Target: FeS cluster biogenesis domain-containing protein from Phytohabitans.

Target sequence: MVTLTDNAIGLIRRLTARPGVPDQAGLRIATGSGAGALTVGVVSGPLDGDHIVDSSGARVFLDAAAVRALDDKSLDAALQDGTVTFTVTDRPA

Starting minibinder: SESDLGYNYISQGLLFFDKKKKTWPGKLLPTPVPANASEEERKAARKELRKKMKKLRKEMEKKYLNQ

Predicted starting complex, target first:
């Protein structure tokens, strides 16, 4: 299963704590419409059959393809010039 | 059946595989929707988000598929 860095936990919590965001909201990572891509987005809740990662209140929802693509990897996040950016890498040895 | 169509997306973006680094860089697009936005304002924001997502996908394809 994917793991979250401390930076990712903090940013996902901030994204889901904004006004007007439902309590069940999280970051969903799922199959996109193009080869080599995954869709990522803040959504109001998980879909049926999503895998759920909850790390200290940071919720991530993954469809089956995303679970396999990101298995044993690390999700990092940062705020870069007002834009939330991500990097998924292999876990450090 | 209507999994992705039933969502109220607040923001959206992409992760794209970088074959050289074996990583998935990505980002979220800014989509400001006020907490008290009307249904019409939410519709307009979703339409604008779709346009920006198409542009983002083309940008990332150019960067990472043509390495």
């Amino acid at each position: 299963m994917v793991t979250l860095t401390d930076n990712a936990i903090g940013l996902i919590r901030r994204l889901t704590a904004r006004p007007g965001v439902p309590d069940q909201a999280g970051l969903r990572i799922a199959t996109g419409s193009g080869a080599g891509a995954l869709t990522v987005g803040v959504v109001s809740g998980p879909l049926d059959g999503d895998h759920i990662v909850d790390s200290s209140g940071a919720r991530v929802f993954l469809d089956a393809a995303a679970v396999r693509a990101l298995d044993d990897k690390s999700l990092d996040a940062a705020l870069q010039d007002g834009t939330v950016t991500f990097t998924v890498t292999d876990r450090p040895a | 059946s209507e999994s992705d169509l039933g969502y109220n997306y607040i923001s959206q973006g992409l992760l794209f595989f970088d074959k050289k680094k074996k990583t998935w860089p990505g980002k979220l697009l800014p989509t400001p929707v006020p907490a008290n936005a009307s249904e019409e304002e939410r519709k307009a924001a979703r339409k604008e988000l779709r346009k920006k997502m198409k542009k983002l996908r083309k940008e990332m394809e150019k960067k990472y598929l043509n390495q």

All structures and binding outcomes described here were computed, and none was measured.

## Trial 1

With p.Ser3Asp, p.Ser11Thr and p.Pro30Leu, predicted affinity rose above that of the starting design. In the binder's first strand, Thr11 hydrogen-bonded to the backbone of target Val42, as serine had, and added packing against it. In the second strand, Leu30 reached target Leu15, Gly82 and Val84 and formed a backbone hydrogen bond with Gly82, where proline had made no steady contact. Binder loop position 3 stayed unengaged.

The added nonpolar contact plausibly helped, but the pose also shifted, and this trial did not separate the edits. The variant became the parent.

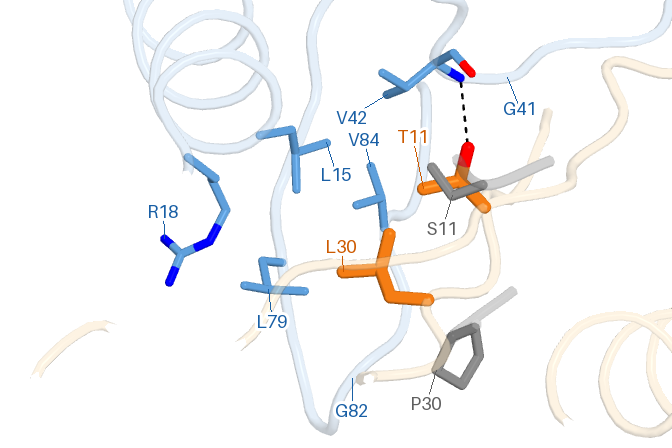
Edits p.Ser11Thr and p.Pro30Leu near target Leu15, Val42, Gly82 and Val84, with old side chains gray, new ones orange and target residues blue. Dashes in these pictures mark polar contacts in a single prediction; some don't hold up in repeat predictions, and the text doesn't count them.

## Trial 2

The edit p.Leu28Ile was predicted to be very harmful. In the second strand, binder Leu28 had rested against target Val40, Val84 and Phe86. Isoleucine kept the backbone bond to Val84 but lost the packing there, suggesting that branching nearer the backbone fitted this hydrophobic patch poorly. The parent was kept.

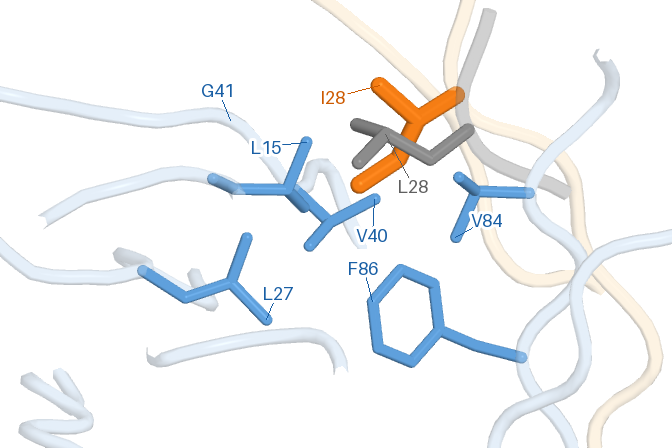
Edit p.Leu28Ile with target Val40, Val84 and Phe86.

## Trial 3

Combining p.Phe16Met, p.Leu28Trp and p.Leu65Gln made predicted affinity fall sharply. Binder Trp28 gained target Leu15, Leu27 and Val42 but lost Val40. Met16 retained contact with target Ala37, and helix position 65 remained peripheral. The large indole may have distorted the fit despite its reach, though its effect was not isolated. None of the edits was retained.

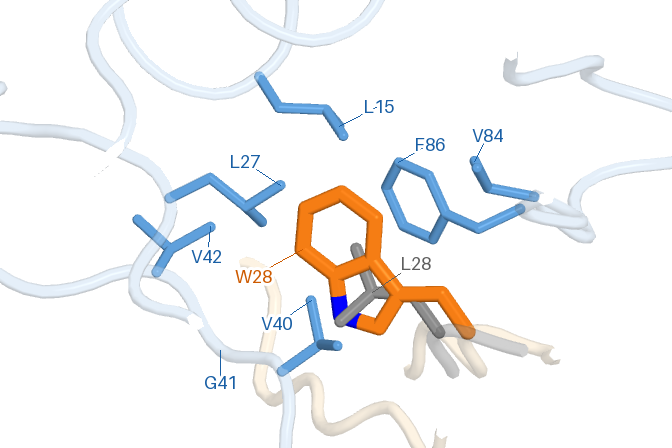
Edit p.Leu28Trp among target Leu15, Leu27, Val40, Val42, Val84 and Phe86.

## Trial 4

For p.Leu5Val, p.Phe16Leu and p.Leu28Ile, the predicted effect was strongly negative. Binder Val5 lost a glancing contact with target Pro19, Leu16 still met target Ala37, and Ile28 again gave up packing against target Val84. Given trial 2, the isoleucine could have accounted for the drop. The parent stood.

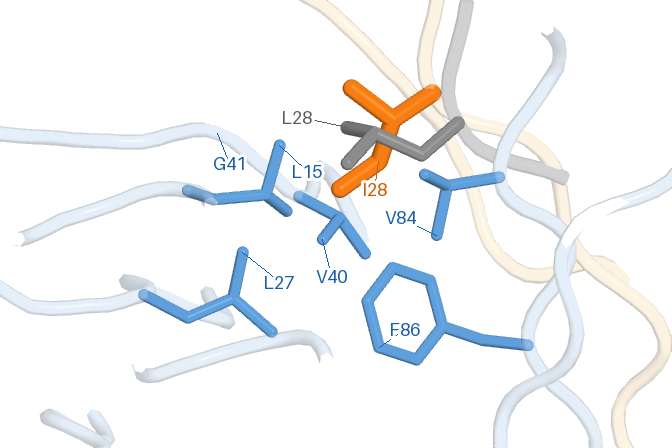
Edit p.Leu28Ile beside target Val40, Val84 and Phe86.

## Trial 5

After p.Leu14Phe, p.Phe16Leu and p.Leu29Gln, predicted affinity was lower. Binder Leu14 had lain against target Thr39, which phenylalanine only grazed, while Leu16 kept target Ala37. Gln29 replaced packing against target Thr83 with hydrogen bonds to it and to the Gly82 backbone. These bonds apparently did not offset the other changes, and the set was dropped.

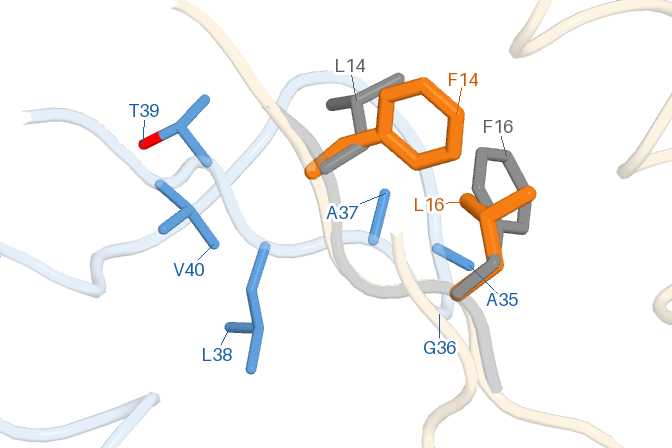
Edits p.Leu14Phe and p.Phe16Leu along target Gly36, Ala37 and Thr39.

## Trial 6

With p.Leu15Tyr, predicted affinity fell steeply. Binder Leu15, in the first strand, had contacted target Ile29, Leu38 and Phe86 and paired its backbone with Leu38. The variant could not be placed reliably, so its contacts were unknown. A larger ring with a polar hydroxyl probably did not suit this nonpolar pocket. Leucine stayed.

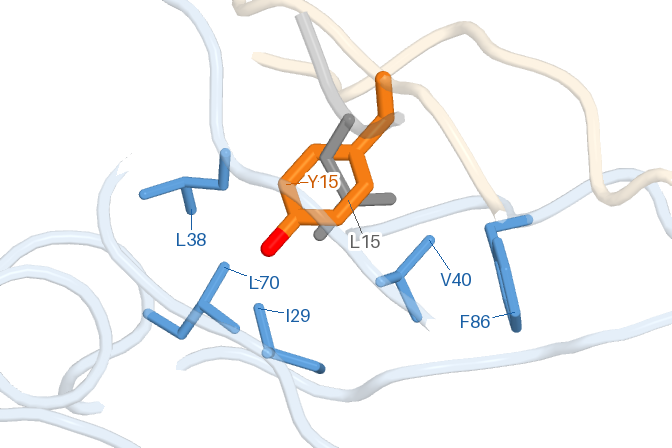
Edit p.Leu15Tyr, overlaid on the parent's pose, with target Ile29, Leu38 and Phe86.

## Trial 7

The edit p.Leu30Phe had a large negative predicted effect. Phenylalanine still reached target Leu15 and Val84 but lost both packing and the backbone bond at Gly82. Farther away, binder Trp24 lost its hydrogen bond to target Ala69 and gained one to Val88. The rigid ring may have displaced the second strand. The parent was unchanged.

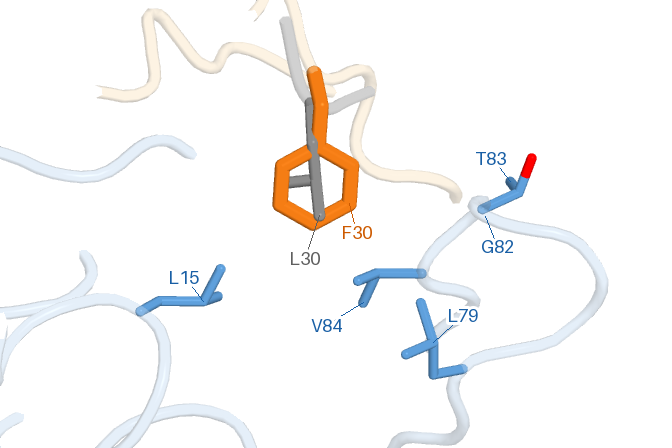
Edit p.Leu30Phe near target Leu15, Gly82 and Val84.

## Trial 8

Together, p.Leu5Val, p.Tyr9Leu and p.Leu14Ile were predicted to be harmful. Binder Tyr9 had spanned target Leu15 and Arg18, whereas leucine reached only Arg18. Position 14 switched from target Thr39 to Ala37, and position 5 remained marginal. Either first-strand edit could have been responsible, and all three were discarded.

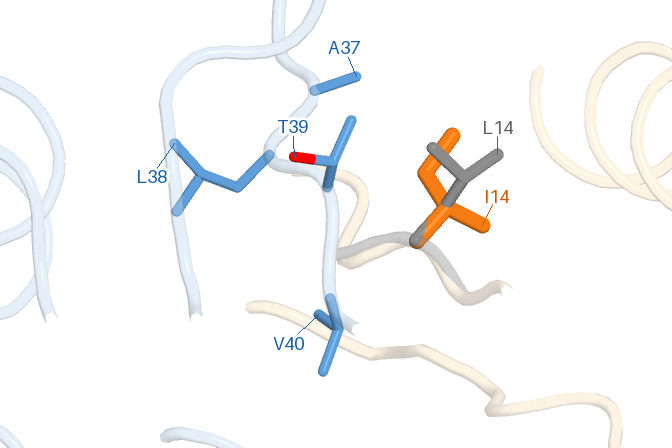
Edit p.Leu14Ile with target Ala37 and Thr39.

## Trial 9

The edit p.Gln12Lys left predicted affinity about level. Both residues only brushed target Val40 from the first strand, so the added charge probably had little to interact with. The parent kept glutamine.

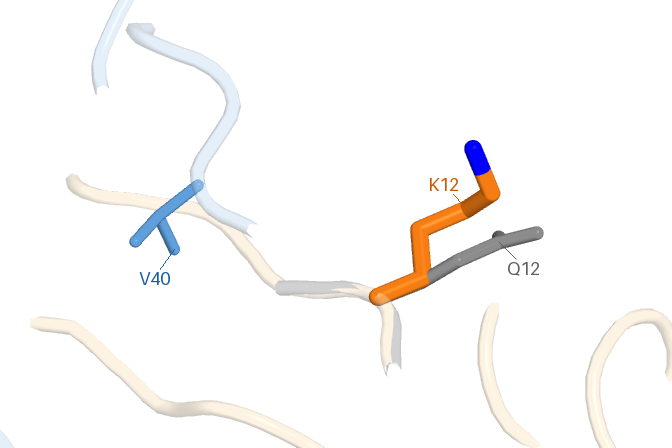
Edit p.Gln12Lys beside target Val40.

## Trial 10

The edit p.Pro25Val was predicted to be helpful. Neither residue made more than slight contact with target Phe86, but neighboring binder Trp24 gained a backbone hydrogen bond to target Val88. Valine favors strand geometry and may have allowed more regular pairing than proline. The contacts explained this only partly, since binder Leu15 lost packing against target Ile29, Leu38 and Phe86. This design became the parent.

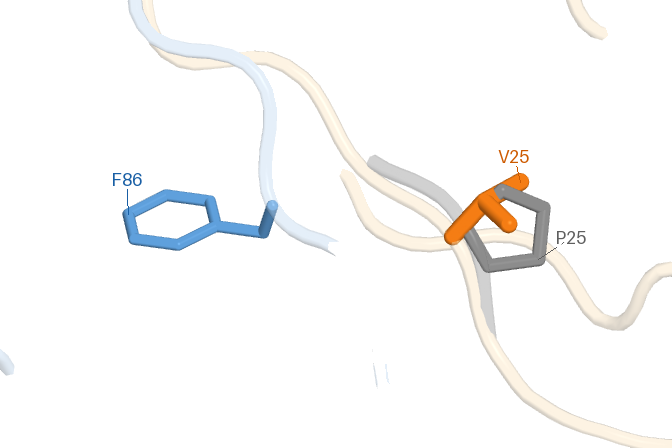
Edit p.Pro25Val beside target Phe86.

## Trial 11

The edit p.Leu5Pro was predicted to be harmless, with no clear gain. Leucine had lacked a steady contact in this parent, and proline merely skimmed target Arg18 and Pro19, consistent with a tolerant loop position. It was not carried forward.

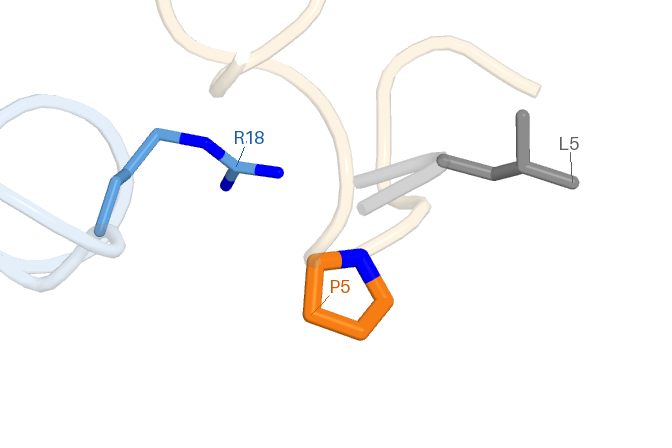
Edit p.Leu5Pro near target Arg18, with the parent overlaid on the new pose.

## Trial 12

With p.Lys27Leu, p.Leu29Phe and p.Leu65Val, predicted affinity was much lower. Binder positions 27 and 29 both kept contact with target Thr83, and position 65 stayed at the margin. Elsewhere, binder Leu15 traded target Val40 for Ile29, Leu38 and Phe86, and binder Phe16 lost target Gly36. These changes did not explain so large a drop. The parent was retained.

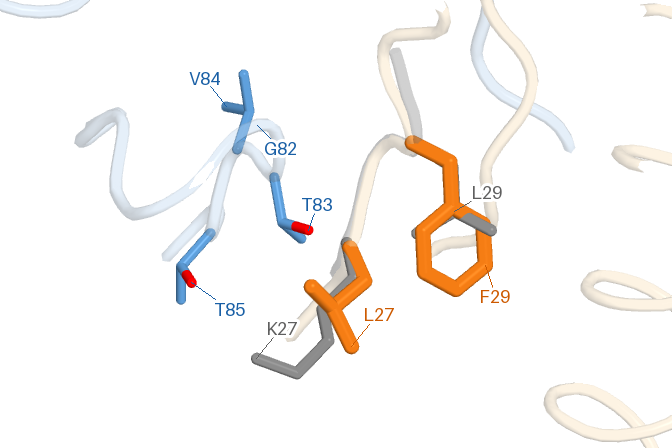
Edits p.Lys27Leu and p.Leu29Phe around target Thr83 and Thr85.

## Trial 13

On its own, p.Phe16Leu had a negative predicted effect. The first-strand phenylalanine had covered target Gly36 and Ala37, while leucine held only Ala37. A flat ring probably suited this loop of small residues better, and Phe16 stayed.

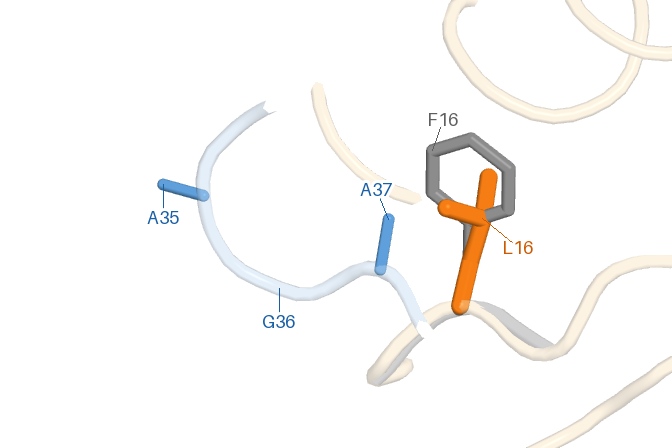
Edit p.Phe16Leu against target Ala35, Gly36 and Ala37.

## Trial 14

Under p.Asn8Val, p.Trp24Tyr and p.Leu29Asn, predicted affinity fell. Binder Val8 exchanged a hydrogen bond to the target Pro19 backbone for contact with Val21. Tyr24 preserved packing against target Leu38, Ala69, Leu70 and Val88 but lost tryptophan's hydrogen bond to the Ala69 backbone. Asn29 largely withdrew from target Thr83. Any of these losses could have mattered, and the parent stood.

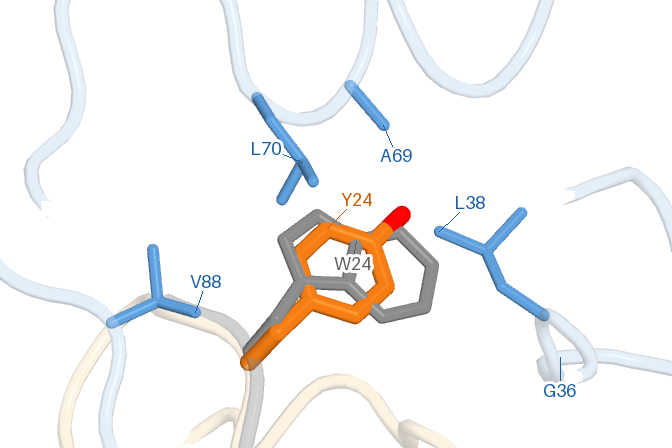
Edit p.Trp24Tyr among target Leu38, Ala69, Leu70 and Val88.

## Trial 15

The reversion p.Thr11Ser lowered predicted affinity. Serine kept the hydrogen bond to the target Val42 backbone but lost the packing against that residue. This isolated one edit from trial 1 and suggested that threonine's methyl group contributed. Thr11 was kept.

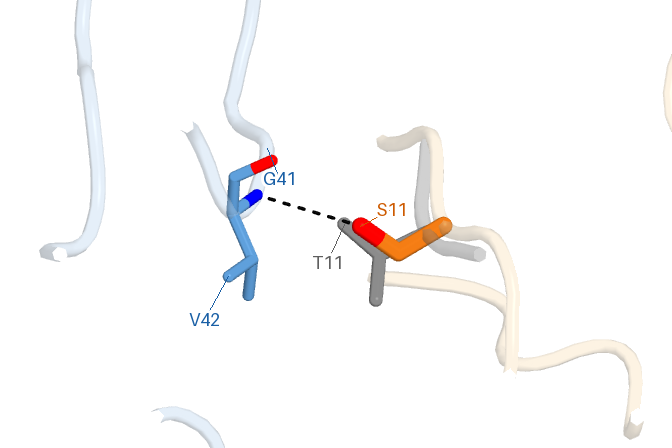
Edit p.Thr11Ser with target Gly41 and Val42.

## Trial 16

The set p.Lys27Leu, p.Leu30Trp and p.Leu65Ile was predicted to be very harmful. Binder Trp30 lost leucine's hold on target Leu15 and Val84, only grazing Leu79 and Gly82. Leu27 loosened from target Thr83, while Ile65 settled against target Gly36. Excess bulk at position 30 would agree with trial 7, but p.Lys27Leu had also accompanied the drop in trial 12. Nothing was carried forward.

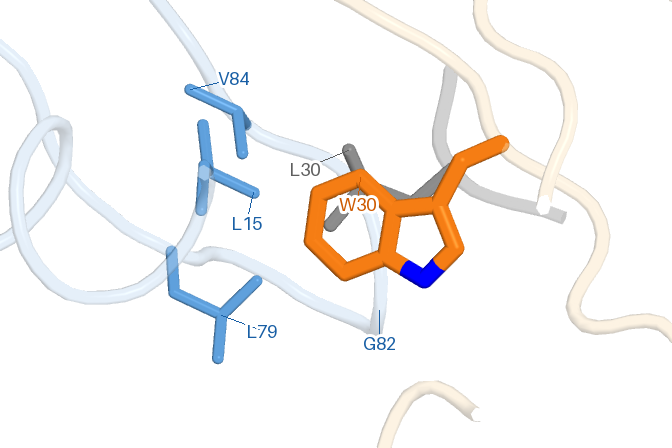
Edit p.Leu30Trp near target Leu15, Leu79, Gly82 and Val84.

## Trial 17

With p.Glu2Leu, predicted affinity was higher. Glutamate in the binder's N-terminal loop had made no steady contact. Leucine nestled against target Arg14, Leu15 and Leu79, and its backbone hydrogen-bonded to Arg18. Binder Asp3 gained a salt bridge to target Arg14, Leu5 met target Pro19, and Asn8 hydrogen-bonded to target Arg18. A hydrophobic anchor seemed to have drawn the loop onto the target, and the edit was kept.

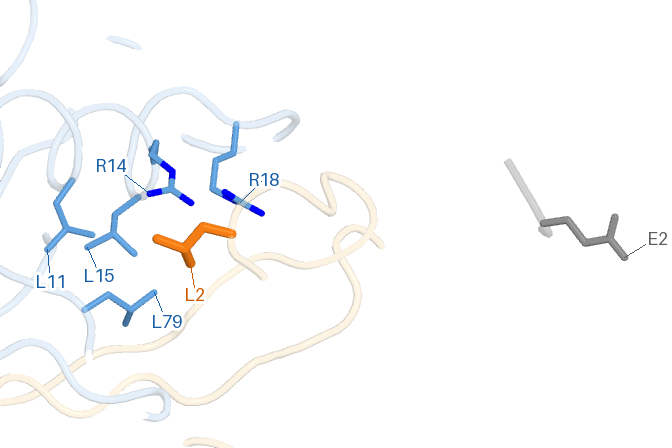
Edit p.Glu2Leu with target Arg14, Leu15, Arg18 and Leu79, the parent overlaid on the new pose.

## What the predictions favored

The best design carried p.Glu2Leu, p.Ser3Asp, p.Ser11Thr, p.Pro25Val and p.Pro30Leu. Its interface was modelled with confidence, and its predicted affinity was far higher than at the start.

Final minibinder: SLDDLGYNYITQGLLFFDKKKKTWVGKLLLTPVPANASEEERKAARKELRKKMKKLRKEMEKKYLNQ

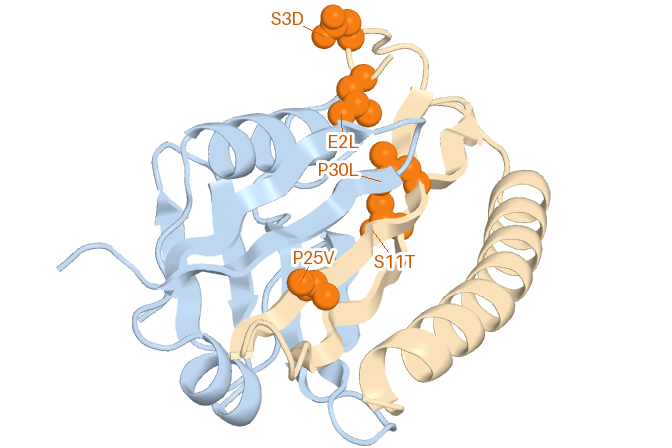
The final complex, with the target pale blue, the binder pale orange and side chains that differ from the start as orange spheres.

The predictions favored two binder strands pairing with the target backbone, one along Leu38 to Val42 and the other along Val84 to Val88. On the binder, they preferred leucine at positions 15, 28 and 30 for the hydrophobic patches, phenylalanine at 16 over the target's Gly36 and Ala37, threonine over serine at 11, and valine over proline at 25. Leucine at 2 added a loop anchor, with Asp3 facing target Arg14. Binder Asn8, Tyr9, Leu14, Trp24 and Lys27 also lined the interface, though they were only replaced in combinations.

The predictions argued most clearly against tyrosine at binder position 15, isoleucine at 28 and phenylalanine at 30, and less directly against tryptophan at 28 or 30. At these sites they favored the particular shape of leucine over extra bulk or different branching.